# Nanobody mutations at a helix and loop of a bacterial DUF3303 family protein

The site on this bacterial DUF3303 family protein poses a mixed chemical problem. Where a helix runs into a proline-containing loop, backbone groups that can form hydrogen bonds lie beside aromatic rings and both acidic and basic side chains. A binder has to cover the nonpolar surface while accommodating the polar groups next to it. Every structure and outcome here is a computed prediction, with no laboratory measurement behind it.

Target sequence: MTKYHMTWRTREGASAQQNHDDGKSLLAAFTKWQPPADQDWLQFLSSLDGQSGFAVIETDNPAGLLAEITKFVTWNEFEIVPVIDIGEGVALAAAGVEYRESL

Starting nanobody: QVQLQESGGGLVQAGGSLRLSCAASGSFNDKTRVDWDRQAPGKQRELVATINPFGLTMYADSVKGRFTISRDNAKNTVYLQMNSLKPEDTAVYYCNAQQRTASGEIDTYWGQGTQVTVSS

Folding the sequences together gives this model.
Amino acid sequence: MTKYHMTWRTREGASAQQNHDDGKSLLAAFTKWQPPADQDWLQFLSSLDGQSGFAVIETDNPAGLLAEITKFVTWNEFEIVPVIDIGEGVALAAAGVEYRESL
Amino acid sequence: QVQLQESGGGLVQAGGSLRLSCAASGSFNDKTRVDWDRQAPGKQRELVATINPFGLTMYADSVKGRFTISRDNAKNTVYLQMNSLKPEDTAVYYCNAQQRTASGEIDTYWGQGTQVTVSS
């Protein structure tokens, strides 16, 4: 199972009224949404700017993440990257240092 | 497979309150959406309230401000608190649970319903 960090930011419309209307439709769509069985949404948090957030998702099916993202792209811009736990990341960084010092 | 059992229906005077329960055999997992629907005699079934896995709710306009859906995952139960009941709320109330498969299909499980009768 691979972990993914997903961030989103809500698109700004041309007016406050358009932002209000788009916000209502986004909330309605999200209320009817549930994650598929093969995705574990480990963290799912809003930013305090009221316009963005992030999730940490674990799955063996990254195409399924795109399938979910495409349901919301009219309201939100998304970025998604694979991630690993910090302990593993630090160990790999240290190995890279050792390689460079051996040259 | 999830089996659902509604309870809490009955006869109540207009202006009264009832609390419906929808208990699941097996767990409502953190990926389950639950709806309450109702069907009055001679009418089509209509959505009354929904609660998604993250606790966000939506209500039919006819019940907004009077009905509240909530969930208690520890008890595998979803509730519908119905306040300020009107004769127009008379119906059989059904809960249903919706879970998405890995392929993206929705499996829907229905309860058998509980009668709510609001007398004037």

Residues are numbered sequentially along each chain, without an antibody numbering scheme. The binder's CDR2 lies against the target's helix around F30 and T31, while CDR1 and CDR3 reach along the target's loop from W33 to Q39. All mutations are in the binder. Each variant is built on and compared with the running best, initially the starting design.

## N52F and R100N

Together, N52F in CDR2 and R100N in CDR3 are predicted to impair binding severely. Binder N52 hydrogen-bonds to the backbone of target F30 and rests against T31, while binder R100 engages target Q34, P36 and A37 and forms a salt bridge with E68. The variant has no reliable pose, and the damage cannot be assigned to either mutation alone.

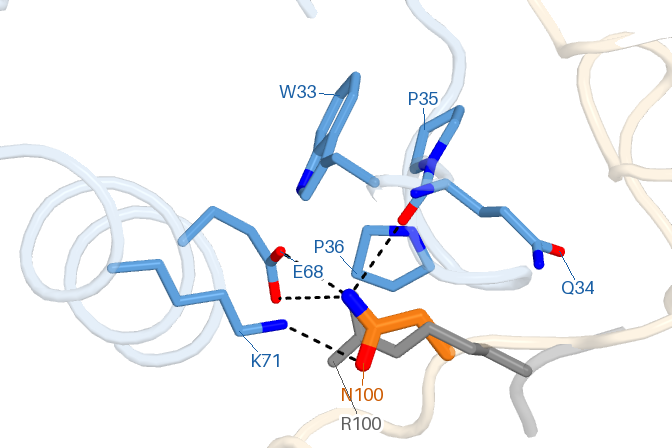
R100N near target Q34, P36, E68 and K71, with the old side chain gray, the new one orange and target residues blue. Dashes in these pictures mark polar contacts in a single prediction; the description keeps to bonds found in a majority of the models.

## T50R

T50R in CDR2 is expected to reduce affinity. Threonine grazes target T31, and arginine only grazes T31 and K32. Meanwhile, binder R33, N52 and M58 lose their packing against target K32, T31 and A28, respectively. The long, charged side chain probably disturbs its neighbours while adding little itself.

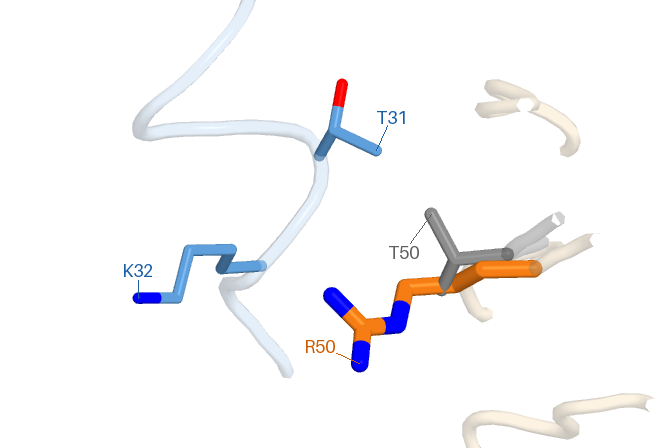
T50R beside target T31 and K32.

## N52S

The N52S variant is expected to be a much weaker binder. No dependable pose emerges. Serine is polar but shorter than asparagine, and may be unable to reproduce the hydrogen bond to the target's F30 backbone.

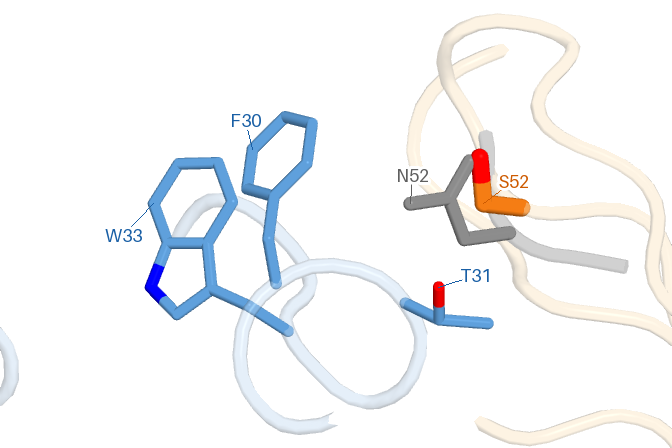
N52S with target F30, T31 and W33.

## F54L

With F54L in CDR2, the modelled interface deteriorates. Phenylalanine lies against a nonpolar patch formed by target F30, W33, P35 and F44, whereas leucine reaches only F30 and F44. The broad, flat ring appears to cover this patch more fully than a branched aliphatic side chain can.

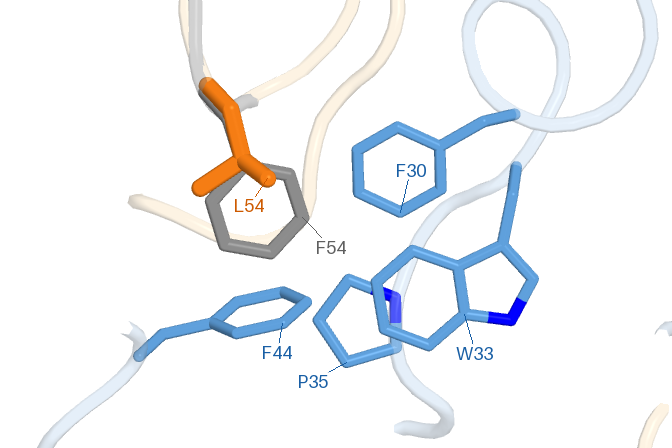
F54L among target F30, W33, P35 and F44.

## L56F and I106V

Combining L56F in CDR2 with I106V in CDR3 is predicted to improve binding. Phenylalanine keeps leucine's contacts with target F30 and T31 and extends to L27. Valine brushes target Q34, where isoleucine has no persistent contact with the target. Either mutation could be responsible, and both enter the running best.

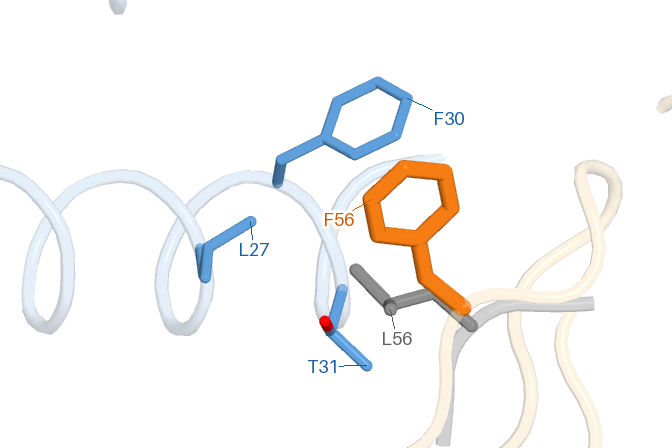
L56F alongside target L27, F30 and T31.

## N52Y

N52Y is expected to reduce affinity sharply. The hydrogen bond to the target's F30 backbone gives way to an uncertain pose. Tyrosine can also donate a hydrogen bond, but from the far end of a bulky ring that is unlikely to fit the same space.

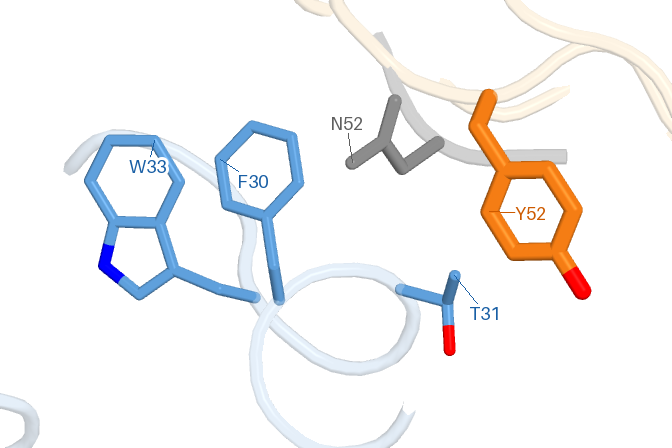
N52Y with target F30, T31 and W33.

## R100Q

The modelled interface improves with R100Q. Arginine pairs with target E68 but also brings a positive charge close to target K71. Neutral glutamine hydrogen-bonds to both, while keeping the backbone bonds to target Q34 and A37 and the packing against P36. Binder R33 gains a hydrogen bond to target Q34, and binder Q98 loses one.

Relief of the repulsion from target K71 plausibly outweighs the lost salt bridge. R100Q is carried forward.

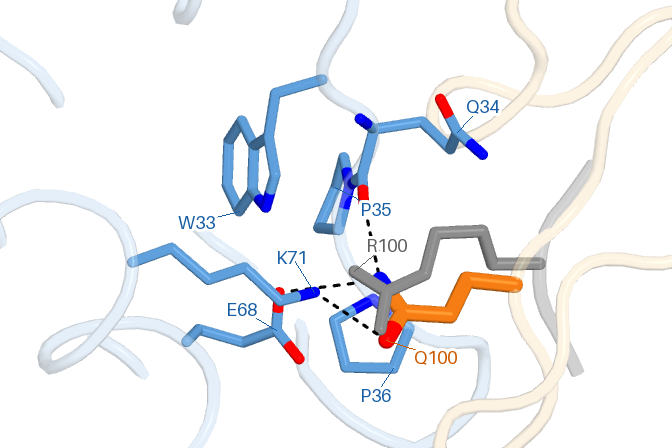
R100Q near target Q34, P36, E68 and K71.

## F56A

F56A is expected to enhance affinity. In the current running best, phenylalanine touches target F30 and T31 but no longer L27, and alanine retains both contacts. The contacts do not explain the gain, although they suggest that a ring is unnecessary here. A56 replaces F56 in the running best.

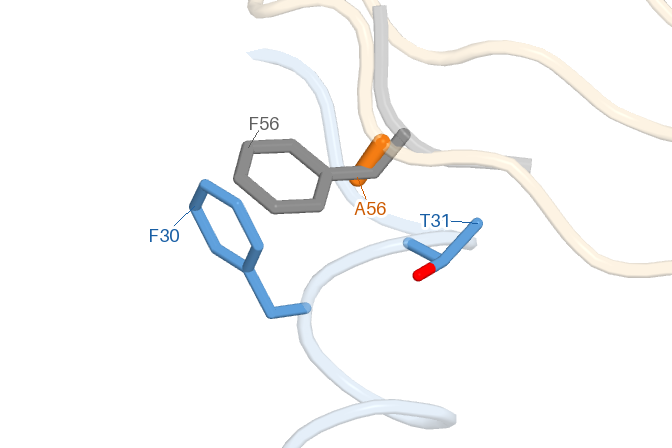
F56A against target F30 and T31.

## Q98H

Q98H in CDR3 leaves predicted binding essentially unchanged. Glutamine and histidine both just skim target Q34, so the side chain probably contributes little. The running best keeps Q98.

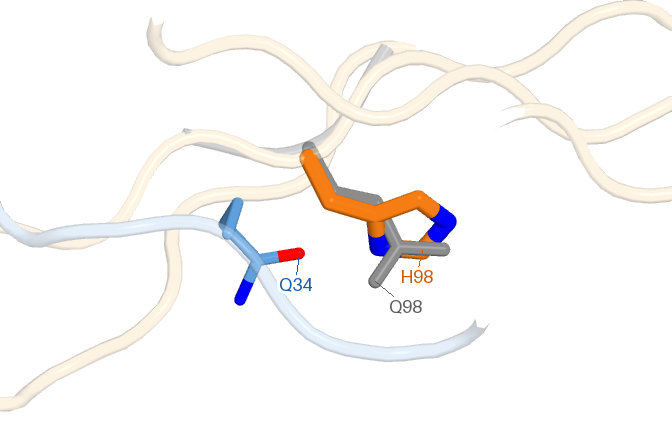
Q98H beside target Q34.

## A102T

With A102T in CDR3, expected affinity stays about the same. Threonine rests on target D38 as alanine does, and its hydroxyl adds no hydrogen bond to the target. The mutation is not retained.

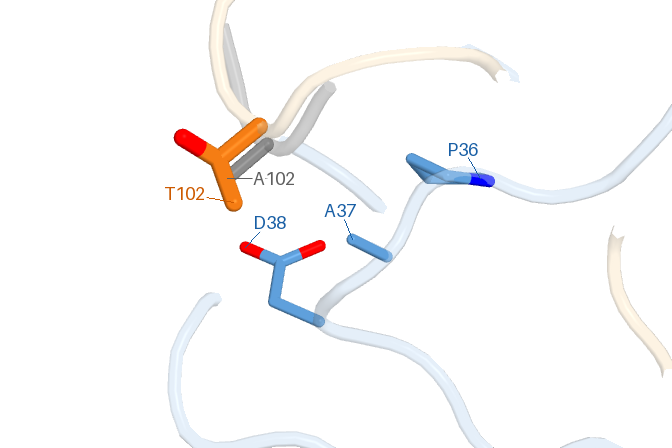
A102T near target P36, A37 and D38.

## N52Q

N52Q is predicted to impair binding greatly. The amide survives but sits one methylene farther out, and bonds to the backbone of target T31 instead of F30. Binder K31 loses its bond to target A37, and binder F54 and A56 lose their packing on target F30 and T31, respectively. The extra length seems to shift the fit of CDR2, with effects reaching CDR1.

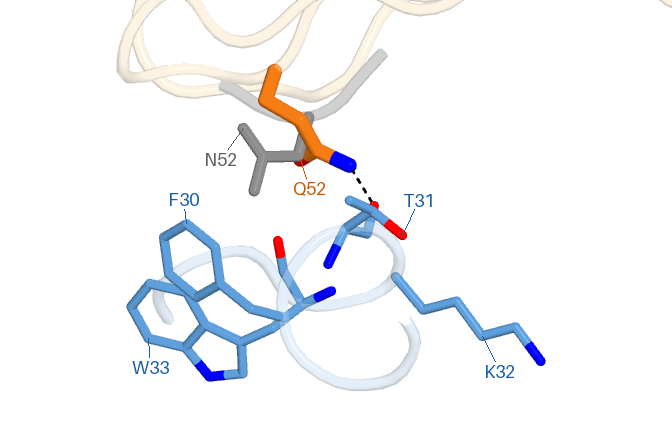
N52Q with target F30, T31, K32 and W33.

## Q100M

The modelled interface is about as good with Q100M as without it. Methionine gives up glutamine's hydrogen bonds to target Q34, E68 and K71, but lies against Q34, P36 and E68 and keeps the main-chain bond to A37. Packing may compensate for the polar contacts, and the result fits the idea that glutamine's advantage over arginine comes from its neutrality. Q100 stays.

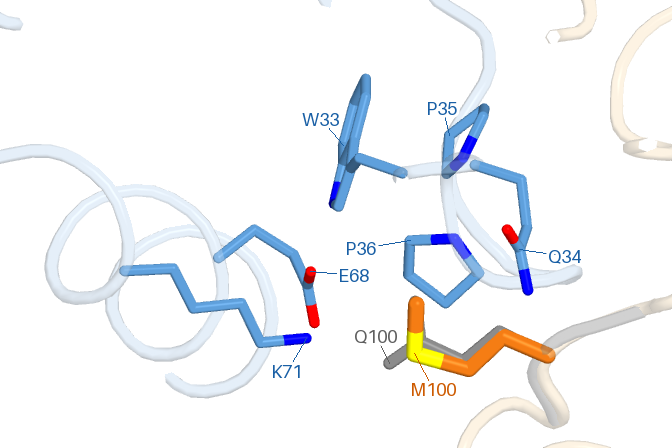
Q100M near target Q34, P36, E68 and K71.

## N52G

N52G yields what is expected to be a far weaker binder. Without a side chain, the position loses both the hydrogen bond to target F30 and the packing on T31. Since glycine cannot crowd the site, this suggests that asparagine makes a positive contribution of its own.

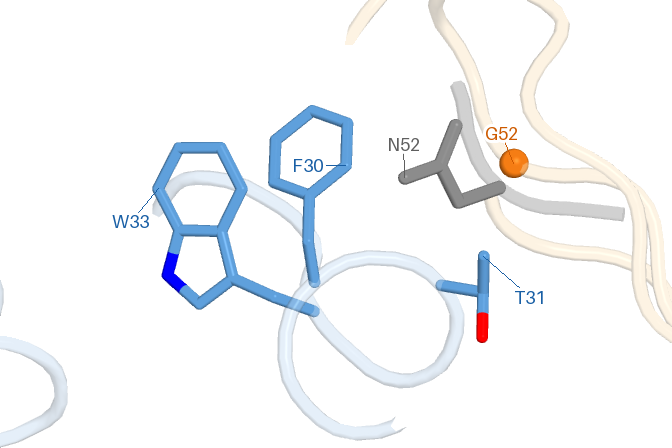
N52G with target F30, T31 and W33.

## R33P

The modelled interface deteriorates markedly with R33P in CDR1. Arginine packs against target K32 and Q34 and hydrogen-bonds to the K32 backbone, whereas proline keeps only the Q34 contact. Binder K31 also loses its contacts with target A37 and its salt bridge with D40.

New contacts from binder T50 to target T31, and from binder Q98 and Q100 to target Q34, do not compensate. Proline cannot donate a hydrogen bond, and its constrained backbone may also reshape CDR1.

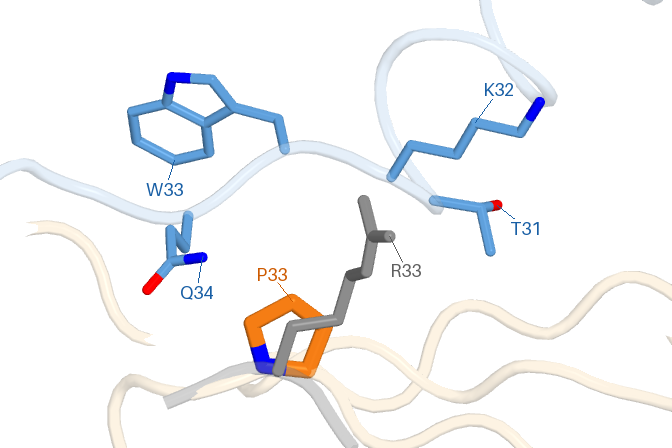
R33P near target T31, K32, W33 and Q34.

## K31T and P53F

A large loss of affinity is expected from K31T in CDR1 combined with P53F in CDR2. Binder K31 lies along target P35, A37 and D40, hydrogen-bonds to the A37 and Q39 backbones, and forms a salt bridge with D40. Binder P53 rests on target Q34. Threonine lacks lysine's reach and charge, and phenylalanine is much bulkier than proline, but the pose is unreliable and the two effects cannot be separated.

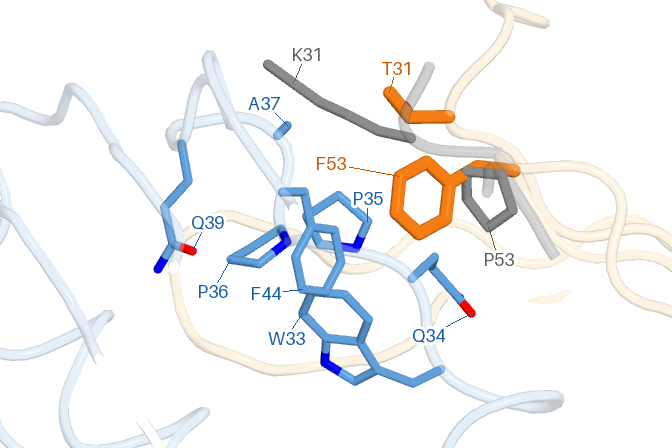
K31T and P53F near target Q34, P35, A37 and Q39.

## G55D

G55D in CDR2 makes no clear difference to predicted binding. Neither residue keeps a contact with the target, so the added charge probably has little to act on. Glycine remains in the running best.

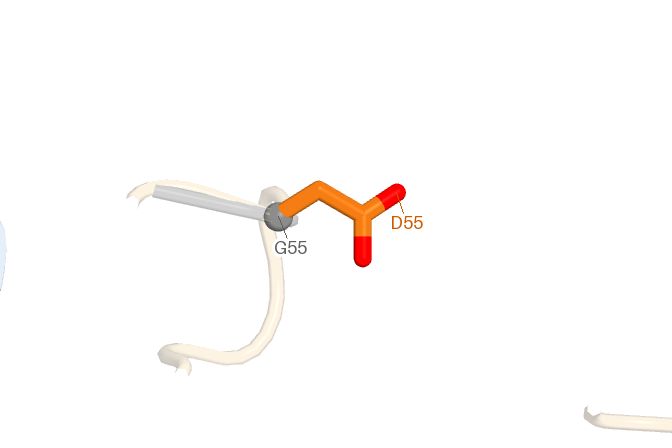
G55D, with no target residue close enough to be drawn.

## Q98W

The Q98W variant is expected to bind about as well as the running best. Even tryptophan only brushes target Q34, although binder T50 now packs against target T31. As with histidine, the side chain seems peripheral, and the mutation is set aside.

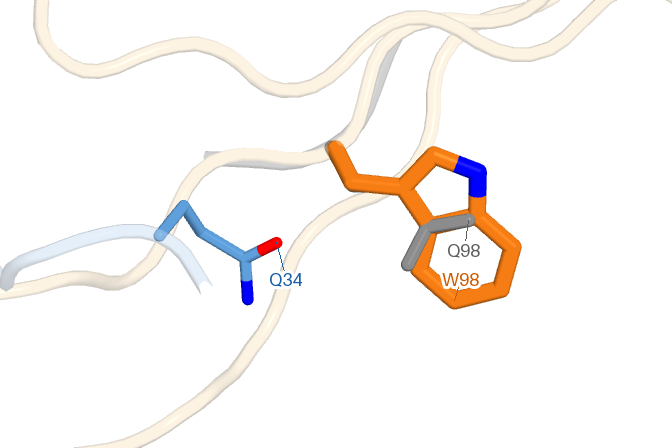
Q98W beside target Q34.

## T57S and A102K

T57S in CDR2 and A102K in CDR3 together leave the modelled interface much as it is. Serine, like threonine, makes only glancing contact with target T31. Lysine rests against target D38 as alanine does, without forming a salt bridge despite the opposite charges. Neither mutation is carried forward.

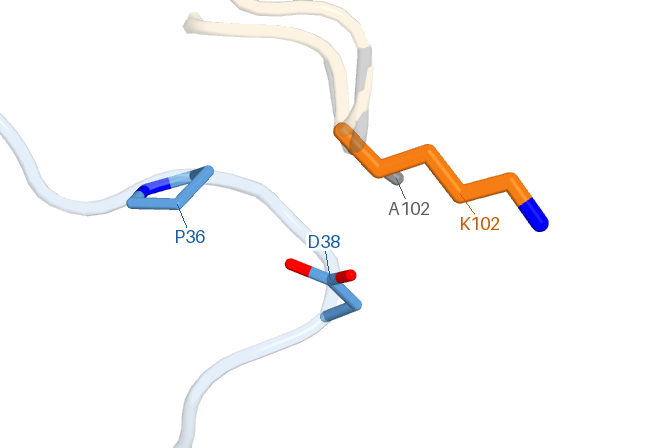
A102K near target P36 and D38.

## N52I

N52I is predicted to impair binding substantially. No trustworthy pose is found. Isoleucine is roughly the size of asparagine, but its branched, nonpolar side chain cannot bond to the target's F30 backbone, which points to a need for chemistry as well as size.

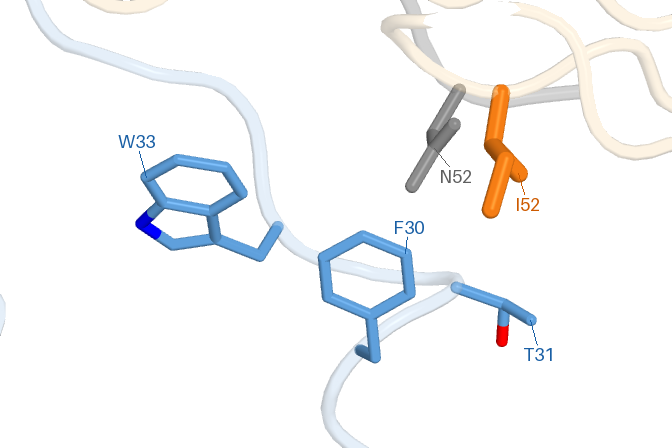
N52I with target F30, T31 and W33.

## The design with L56A, R100Q and I106V

The best design overall carries these three mutations. Its interface is modelled with confidence, and it is expected to be a much stronger binder than the starting nanobody.

Final sequence: QVQLQESGGGLVQAGGSLRLSCAASGSFNDKTRVDWDRQAPGKQRELVATINPFGATMYADSVKGRFTISRDNAKNTVYLQMNSLKPEDTAVYYCNAQQQTASGEVDTYWGQGTQVTVSS

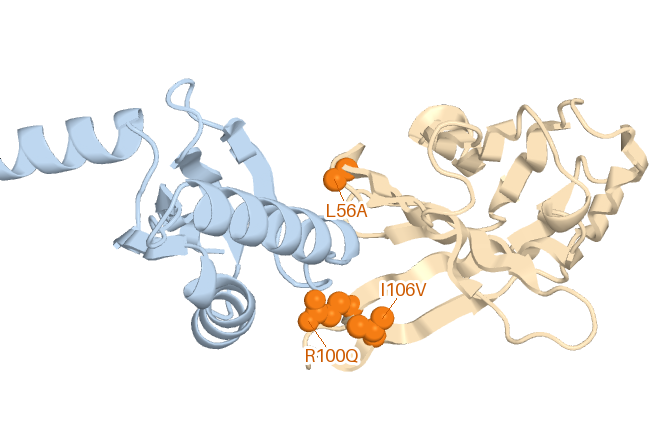
The whole final complex, with the target pale blue, the binder pale orange and side chains that differ from the start as orange spheres.

## What the predictions favor at this site

On the target's helix, the predictions favor asparagine at binder position 52, bonding to the backbone of target F30. Smaller, longer, aliphatic and aromatic replacements all fare much worse. Binder position 54 favors an aromatic ring over leucine to cover target F30, W33, P35, W41 and F44. Alanine suffices at binder position 56, beside M58, which lies against target A28, T31 and K32. Arginine is best avoided at binder position 50.

Along the target's loop, the favored design keeps binder R33 on the target's K32 backbone, where proline is costly. It also keeps binder K31 against target A37, Q39 and D40, and binder P53 against target Q34, although these two are tested only together. Binder position 100 favors a fairly long, neutral side chain, glutamine or methionine, over a positive charge beside target K71.

Binder positions 55, 57, 98 and 102 tolerate the substitutions tried without a predicted gain, and the contribution of binder V106 is unresolved. Overall, the predictions favor well-placed hydrogen bonds to the target's backbone and aromatic coverage of its nonpolar patch over added bulk or charge at the margins.